Reading a nanobody interface with a bacterial DUF3168 protein

A serine on a loop marks this site on a bacterial DUF3168 domain-containing protein, next to helical surfaces and a pair of aspartates. The binder is a nanobody. Every structure and every effect on binding here comes from computation, not experiment.

Target sequence: MASVSSAVRTAIVNANISGVTTKVFRDIAPDSTAYPFITFEDDLDRTPSLQGDAVVLARNKTMNVSLWQNLDSEDVDLIESLMTAVDGVNLSGADKTIFRCRVANVNRRAEVPDNVCHHSLVVTVTHSN

Starting nanobody: QVQLVESGGGLVQAGGSLRLSCAASGLTSRLRVRGWFRQAPGKEREFVAAIDGDGGTLYADSVKGRFTISRDNSKNTQYLQMNSLKPEDTAVYYCAATRLAILGMPSYYSYWGQGTQVTVSS

Predicted complex (target, then binder):
Amino acid sequence: MASVSSAVRTAIVNANISGVTTKVFRDIAPDSTAYPFITFEDDLDRTPSLQGDAVVLARNKTMNVSLWQNLDSEDVDLIESLMTAVDGVNLSGADKTIFRCRVANVNRRAEVPDNVCHHSLVVTVTHSN
Amino acid sequence: QVQLVESGGGLVQAGGSLRLSCAASGLTSRLRVRGWFRQAPGKEREFVAAIDGDGGTLYADSVKGRFTISRDNSKNTQYLQMNSLKPEDTAVYYCAATRLAILGMPSYYSYWGQGTQVTVSS
């Protein structure tokens, strides 16, 4: 498993965030997954510049990482822990060198009728070609 | 300021048991996760066990089923009960603590004890 997003997933899993443990899923969690859990999804990489015969040495990948909790039993410490597991960490990917991993933005949203809240992180990973 | 002090280490024959203790003092009210790590000579410090304030636990695969972590919040003390000890368990054992809700990886722990030697003879 060698993708950049898999390396980020592995870092989150290895942190073993309280209540989350290994519940870190691409796109959508299985039905009936107990809160809390984390999902992530990829966004498009930037197209490299080819003007002037420049060699592209790095790309930025944007990922969305979401922490999901029950609203009435929200553990307020989990978002800081997730950010710490991702922001600024040195990640080892099998097929890319990862130069930088940063949390660019964090938003919280409560979905009151469903008794759900989630934090959405925008994560930017700078990596080799 | 937080201070952690381990005790209970020593020499034991393979198959035996030891109980390690780690007393915490200072500003301990926000310490969420308590952990145990160990370091054998010439090796990197490795995770052994951790316990959250809410009771969740995590164990390294190499000790699962043999070691039990616990805590007594009224005494600010964490324990590691080590059963069925093997020579491979020989190491300096460190207690550690963090304010984060993260149980794994030593880099997330902010406070460390001095270590106590555990030696398991065959």

Numbering runs sequentially along each chain, not by an antibody scheme. Each step mutates the working design, the best so far, and is compared with it. Mutations are always in the binder, and target residues are labelled as such.

Q: If we swap in R32Y/D54I/I102T, does the modelled binder hold on any differently?

A: Yes, it is predicted to lose hold badly, with no reliable pose. In CDR1, R32 hydrogen-bonds to target S18 and forms salt bridges with target D75 and D77, which neutral tyrosine cannot do. In CDR3, I102 rests on target A15 and S81. Losing either may outweigh removing CDR2's D54 from the like-charged target D75.

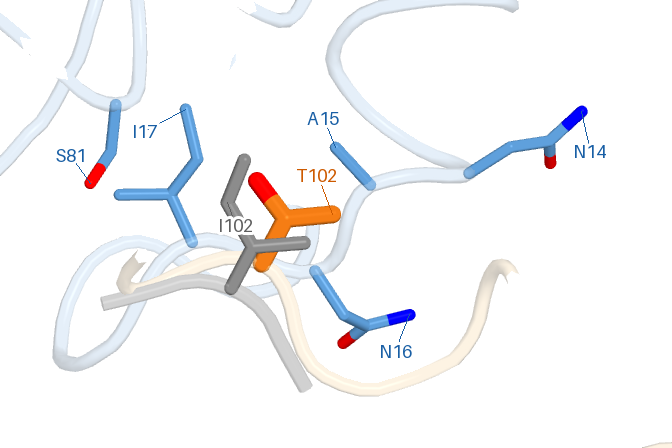
I102T overlaid on the working pose near target A15 and S81, with the old side chain gray, the new one orange and target residues blue. Each close-up shows one of several predicted models, with close polar atoms joined by dashes; the text counts only contacts that most of the models share.

Q: Any predicted binding penalty from D52N/L103R?

A: Yes, a large one, and the pose becomes uncertain. D52 in CDR2 hydrogen-bonds to target S18. L103 in CDR3 lies against that serine while its backbone pairs with those of target A15 and N16. A long, charged arginine may disturb this arrangement, though D52N could also contribute.

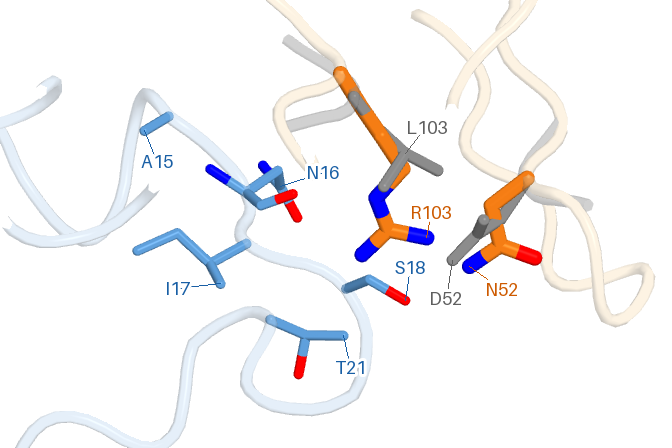
L103R/D52N overlaid near target A15, N16 and S18.

Q: Does R30K/A101G make this a weaker binder in the model?

A: Yes, much weaker, with no dependable placement. R30 in CDR1 has no lasting target contact, whereas the backbone of A101 in CDR3 hydrogen-bonds to target S18 and S81. Glycine can make the same bonds, but its flexibility may loosen the loop.

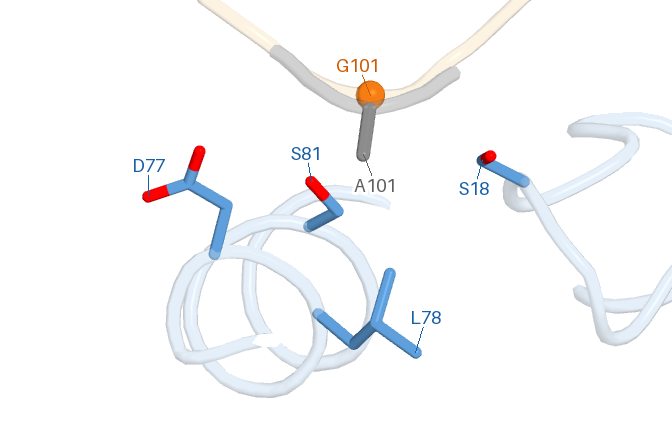
A101G overlaid near target S18 and S81.

Q: Good or bad for predicted binding: R32K/A101S/Y108E?

A: Very bad, and the model settles on no pose. Lysine keeps R32's charge but lacks its branched hydrogen-bonding head, and serine makes position 101 polar. Y108 in CDR3 covers target A15, T84 and A85, a largely nonpolar patch that probably suits glutamate poorly.

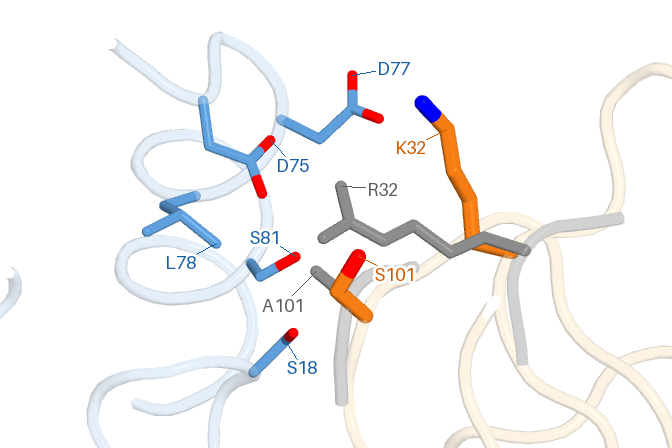
A101S/R32K overlaid near target S18, D75 and D77.

Q: With L58D/I102V/Y108S, does the predicted hold change?

A: Yes, it falls sharply, leaving the placement unclear. L58 in CDR2 leans on target N16, and aspartate puts a charge there. Valine and serine shrink the side chains that meet target A15, so lost packing is a plausible cause.

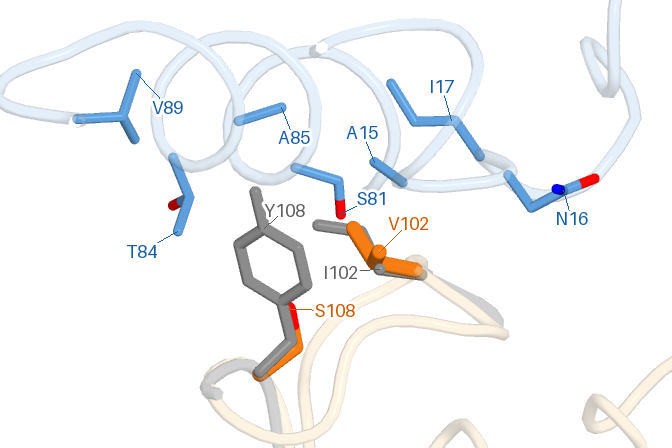
I102V/Y108S overlaid near target A15, S81, T84 and A85.

Q: Does L100Q/G104M/M105D carry a computed binding penalty?

A: Yes, a heavy one, with no trustworthy pose. All sit in CDR3: L100 touches target E80 and T84, G104 bonds backbone to backbone with target A15, and M105 rests on target N14. Glycine allows turns that other residues resist, so methionine may distort the loop while the polar replacements weaken packing.

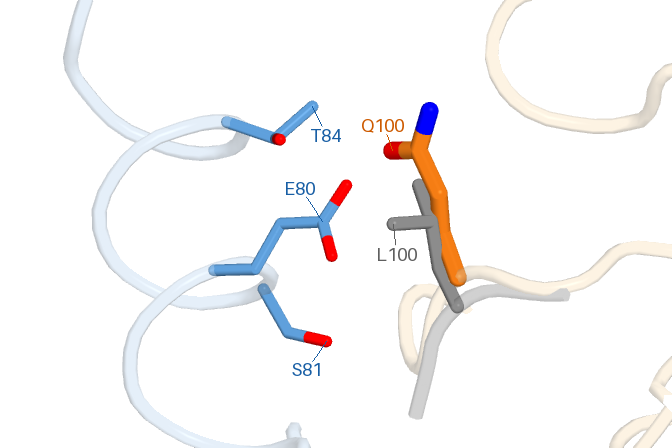
L100Q overlaid near target E80, S81 and T84.

Q: Might A101N/I102Y weaken predicted binding?

A: It does, greatly, and no clear pose emerges. Both mutations enlarge residues lying against target S81. The extra bulk may keep CDR3's backbone from reaching target S18.

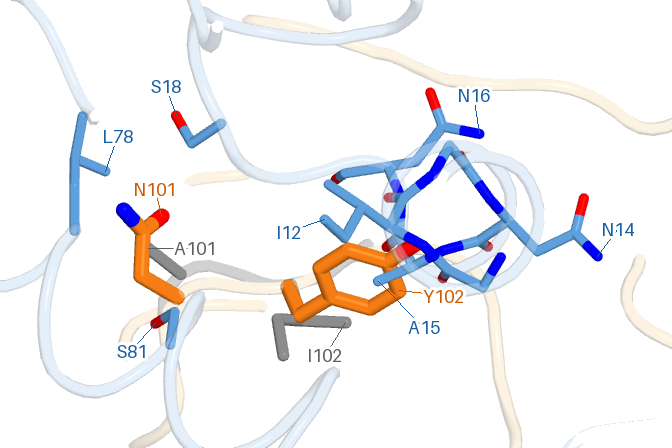
A101N/I102Y overlaid near target A15, S18 and S81.

Q: Is R32Y/L100Y/I102P good or bad for modelled binding?

A: Bad by a wide margin, without a credible pose. The salt bridges of R32 are again impossible. A ring replaces the leucine on target E80 and T84, and proline constrains the backbone amid CDR3's hydrogen bonds. Any of these could be responsible.

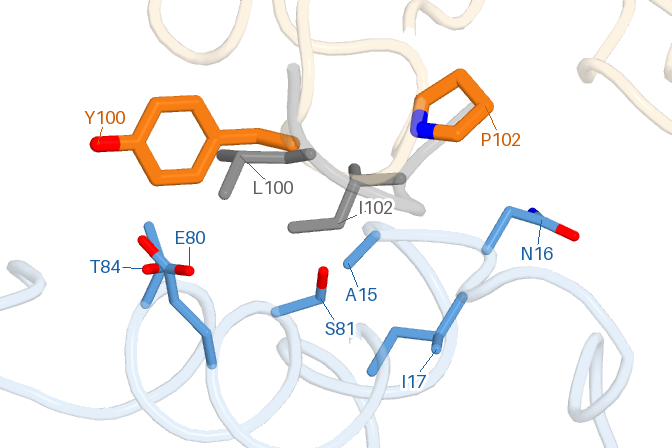
L100Y/I102P overlaid near target A15, E80, S81 and T84.

Q: If we try D52N/L100V/I102T, is the computed grip any different?

A: Yes, far weaker, and the pose is unresolved. Asparagine removes the charge from D52's bond to target S18. Valine shortens the reach toward target E80 and T84, and threonine brings a hydroxyl toward target A15. Even modest substitutions seem costly together.

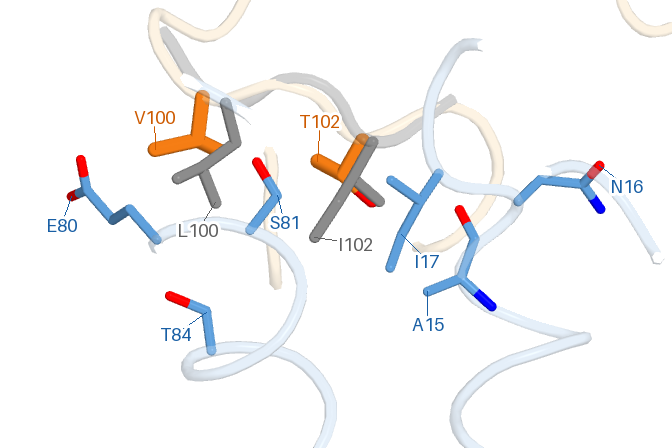
L100V/I102T overlaid near target A15, E80 and T84.

Q: Any cost to predicted binding from A101R/I102Y/M105I?

A: Yes, a steep one, with no convincing placement. Target D77 is nearby, but arginine may simply not fit in alanine's space, especially beside a new tyrosine. The effect of isoleucine replacing methionine on target N14 cannot be separated out.

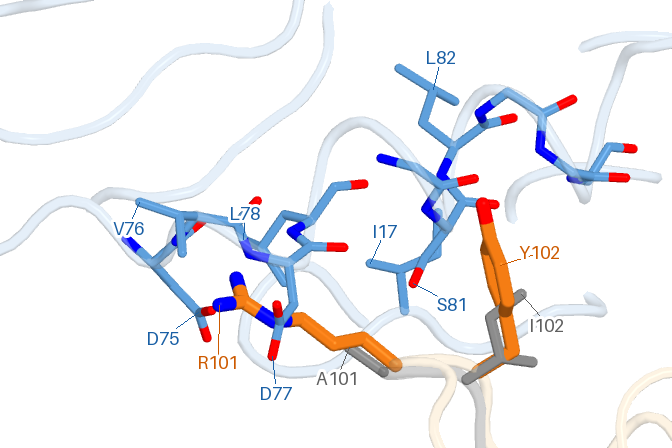
A101R/I102Y overlaid near target D77, L78 and S81.

Q: Would D52T/M105H be expected to bind more weakly?

A: Yes, far more weakly, and the pose is in doubt. Threonine may miss D52's hydrogen bond to target S18, while histidine's rigid ring may follow target N14 less well than flexible methionine.

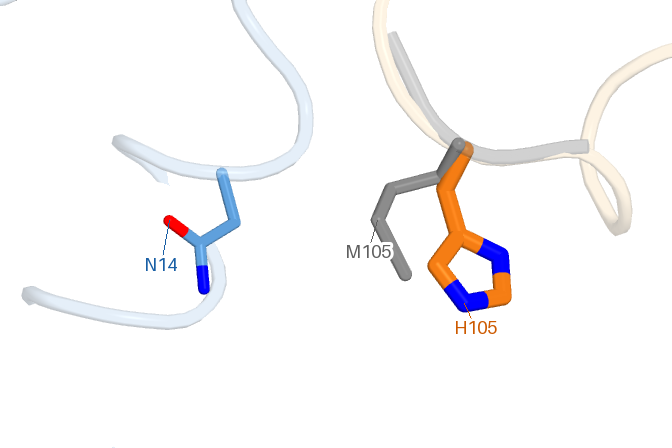
M105H beside target N14.

Q: Good or bad in the model: D52S/I102V/Y108D?

A: Very bad for predicted binding, with no secure pose. Serine has less reach than aspartate toward target S18, valine trims the packing on target A15 and S81, and aspartate replaces the ring over target T84 and A85. The causes are entangled.

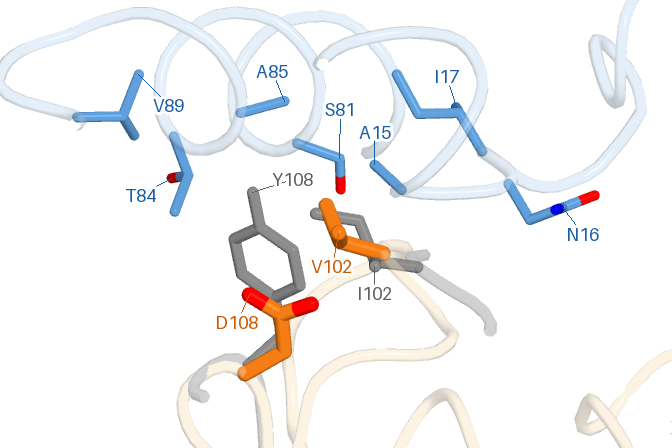
I102V/Y108D overlaid near target A15, T84 and A85.

Q: If we swap in D54K/R99S/M105Q, does the modelled hold differ?

A: Yes, it is predicted to hold on better, and this becomes the working design. Where D54 faced a like charge, K54 forms a salt bridge with target D75. Q105 keeps methionine's packing on target N14 and adds a hydrogen bond to its backbone. Position 99 in CDR3 has no stable contact before or after. Turning repulsion into attraction is a likely explanation, though no mutation is tested alone.

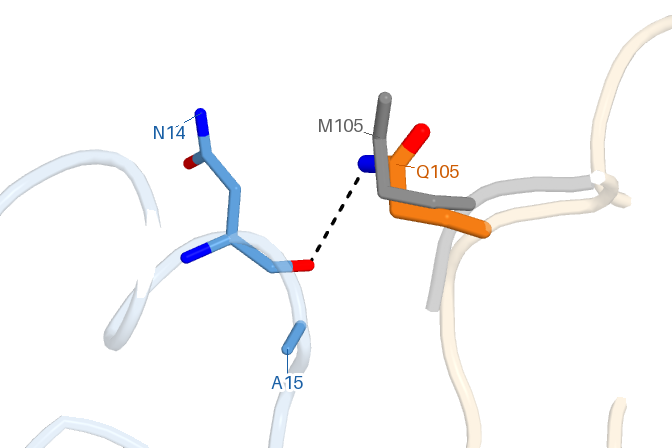
M105Q beside target N14 and A15.

Q: Any predicted penalty from D52E/A101P?

A: Yes, a severe one, and the pose is no longer reliable. Glutamate keeps D52's charge but may overshoot target S18. Proline lacks a backbone NH and restricts the loop just where A101 bonds to target S18 and S81.

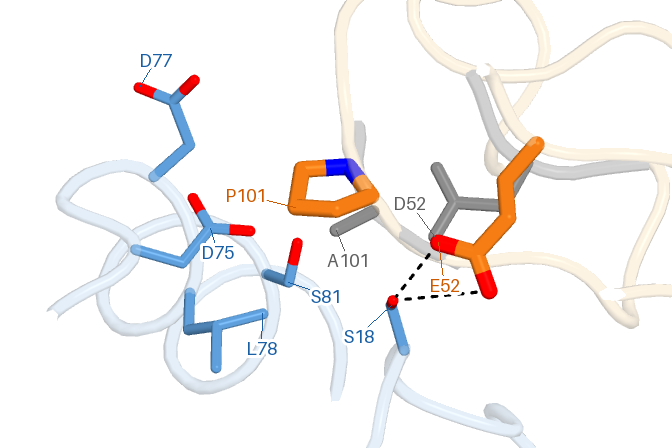
A101P/D52E near target S18, D77 and S81.

Q: Does K54D/A101V make a weaker predicted binder?

A: Yes, a much weaker one, so it is dropped. Restoring D54 removes the salt bridge to target D75. V101 keeps its backbone bonds and adds packing on target S18, D77 and L78, and D52 now presses on target S18. However, the hydrogen bonds from R32 to target S18 and from G104 to target A15 disappear. Valine may wedge the interface apart, but the charge reversal could also explain the decline.

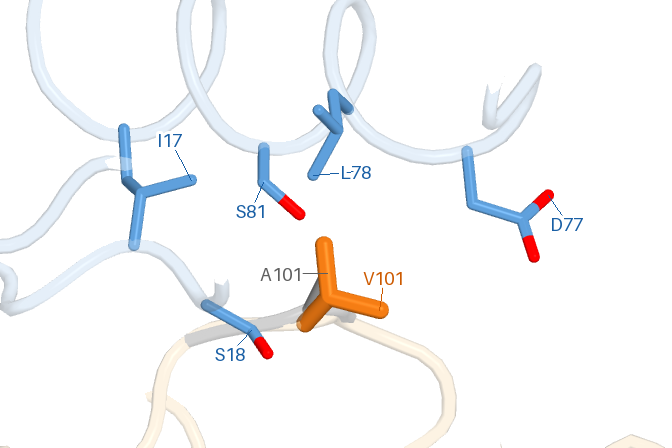
A101V near target S18, D77 and L78.

Q: Good or bad for computed binding: L58N/Y108F?

A: Good, and both mutations are kept. N58 rests on target N16 as leucine did. F108 covers the same target A15, T84 and A85, so tyrosine's hydroxyl seems dispensable. Q105 loses its hydrogen bond to target N14, and the contacts do not explain the gain.

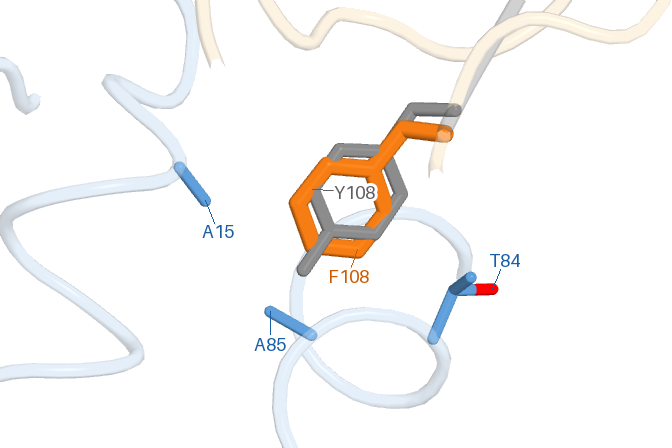
Y108F beside target A15, T84 and A85.

The best design overall carries D54K/L58N/R99S/M105Q/Y108F. It has a confident modelled interface and is predicted to bind far better than the start.

Final sequence: QVQLVESGGGLVQAGGSLRLSCAASGLTSRLRVRGWFRQAPGKEREFVAAIDGKGGTNYADSVKGRFTISRDNSKNTQYLQMNSLKPEDTAVYYCAATSLAILGQPSFYSYWGQGTQVTVSS

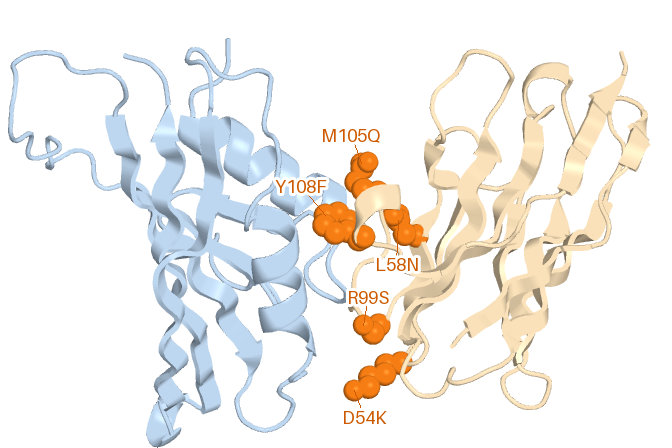
The final complex, with the target pale blue, the binder pale orange and side chains that differ from the start as orange spheres.

The predictions favor a CDR3 whose backbone, at A101, L103 and G104, hydrogen-bonds along target A15, N16 and S18. They favor keeping alanine at 101 and glycine at 104, with aliphatic L100, I102 and L103 for packing. Position 108 suits an aromatic ring over target A15, T84 and A85. Target S18 takes hydrogen bonds from R32 and D52, while the acidic target D75 and D77 suit positive charge from R32 and K54, the latter pairing with target D77 in the final model. At target N14 and N16, the neutral amides Q105 and N58 fit.

The predictions disfavor an acid at 54, small or acidic residues at 108, and replacing R32, D52 or the 100–104 stretch. Since every step combines mutations, these preferences are inferences about individual positions.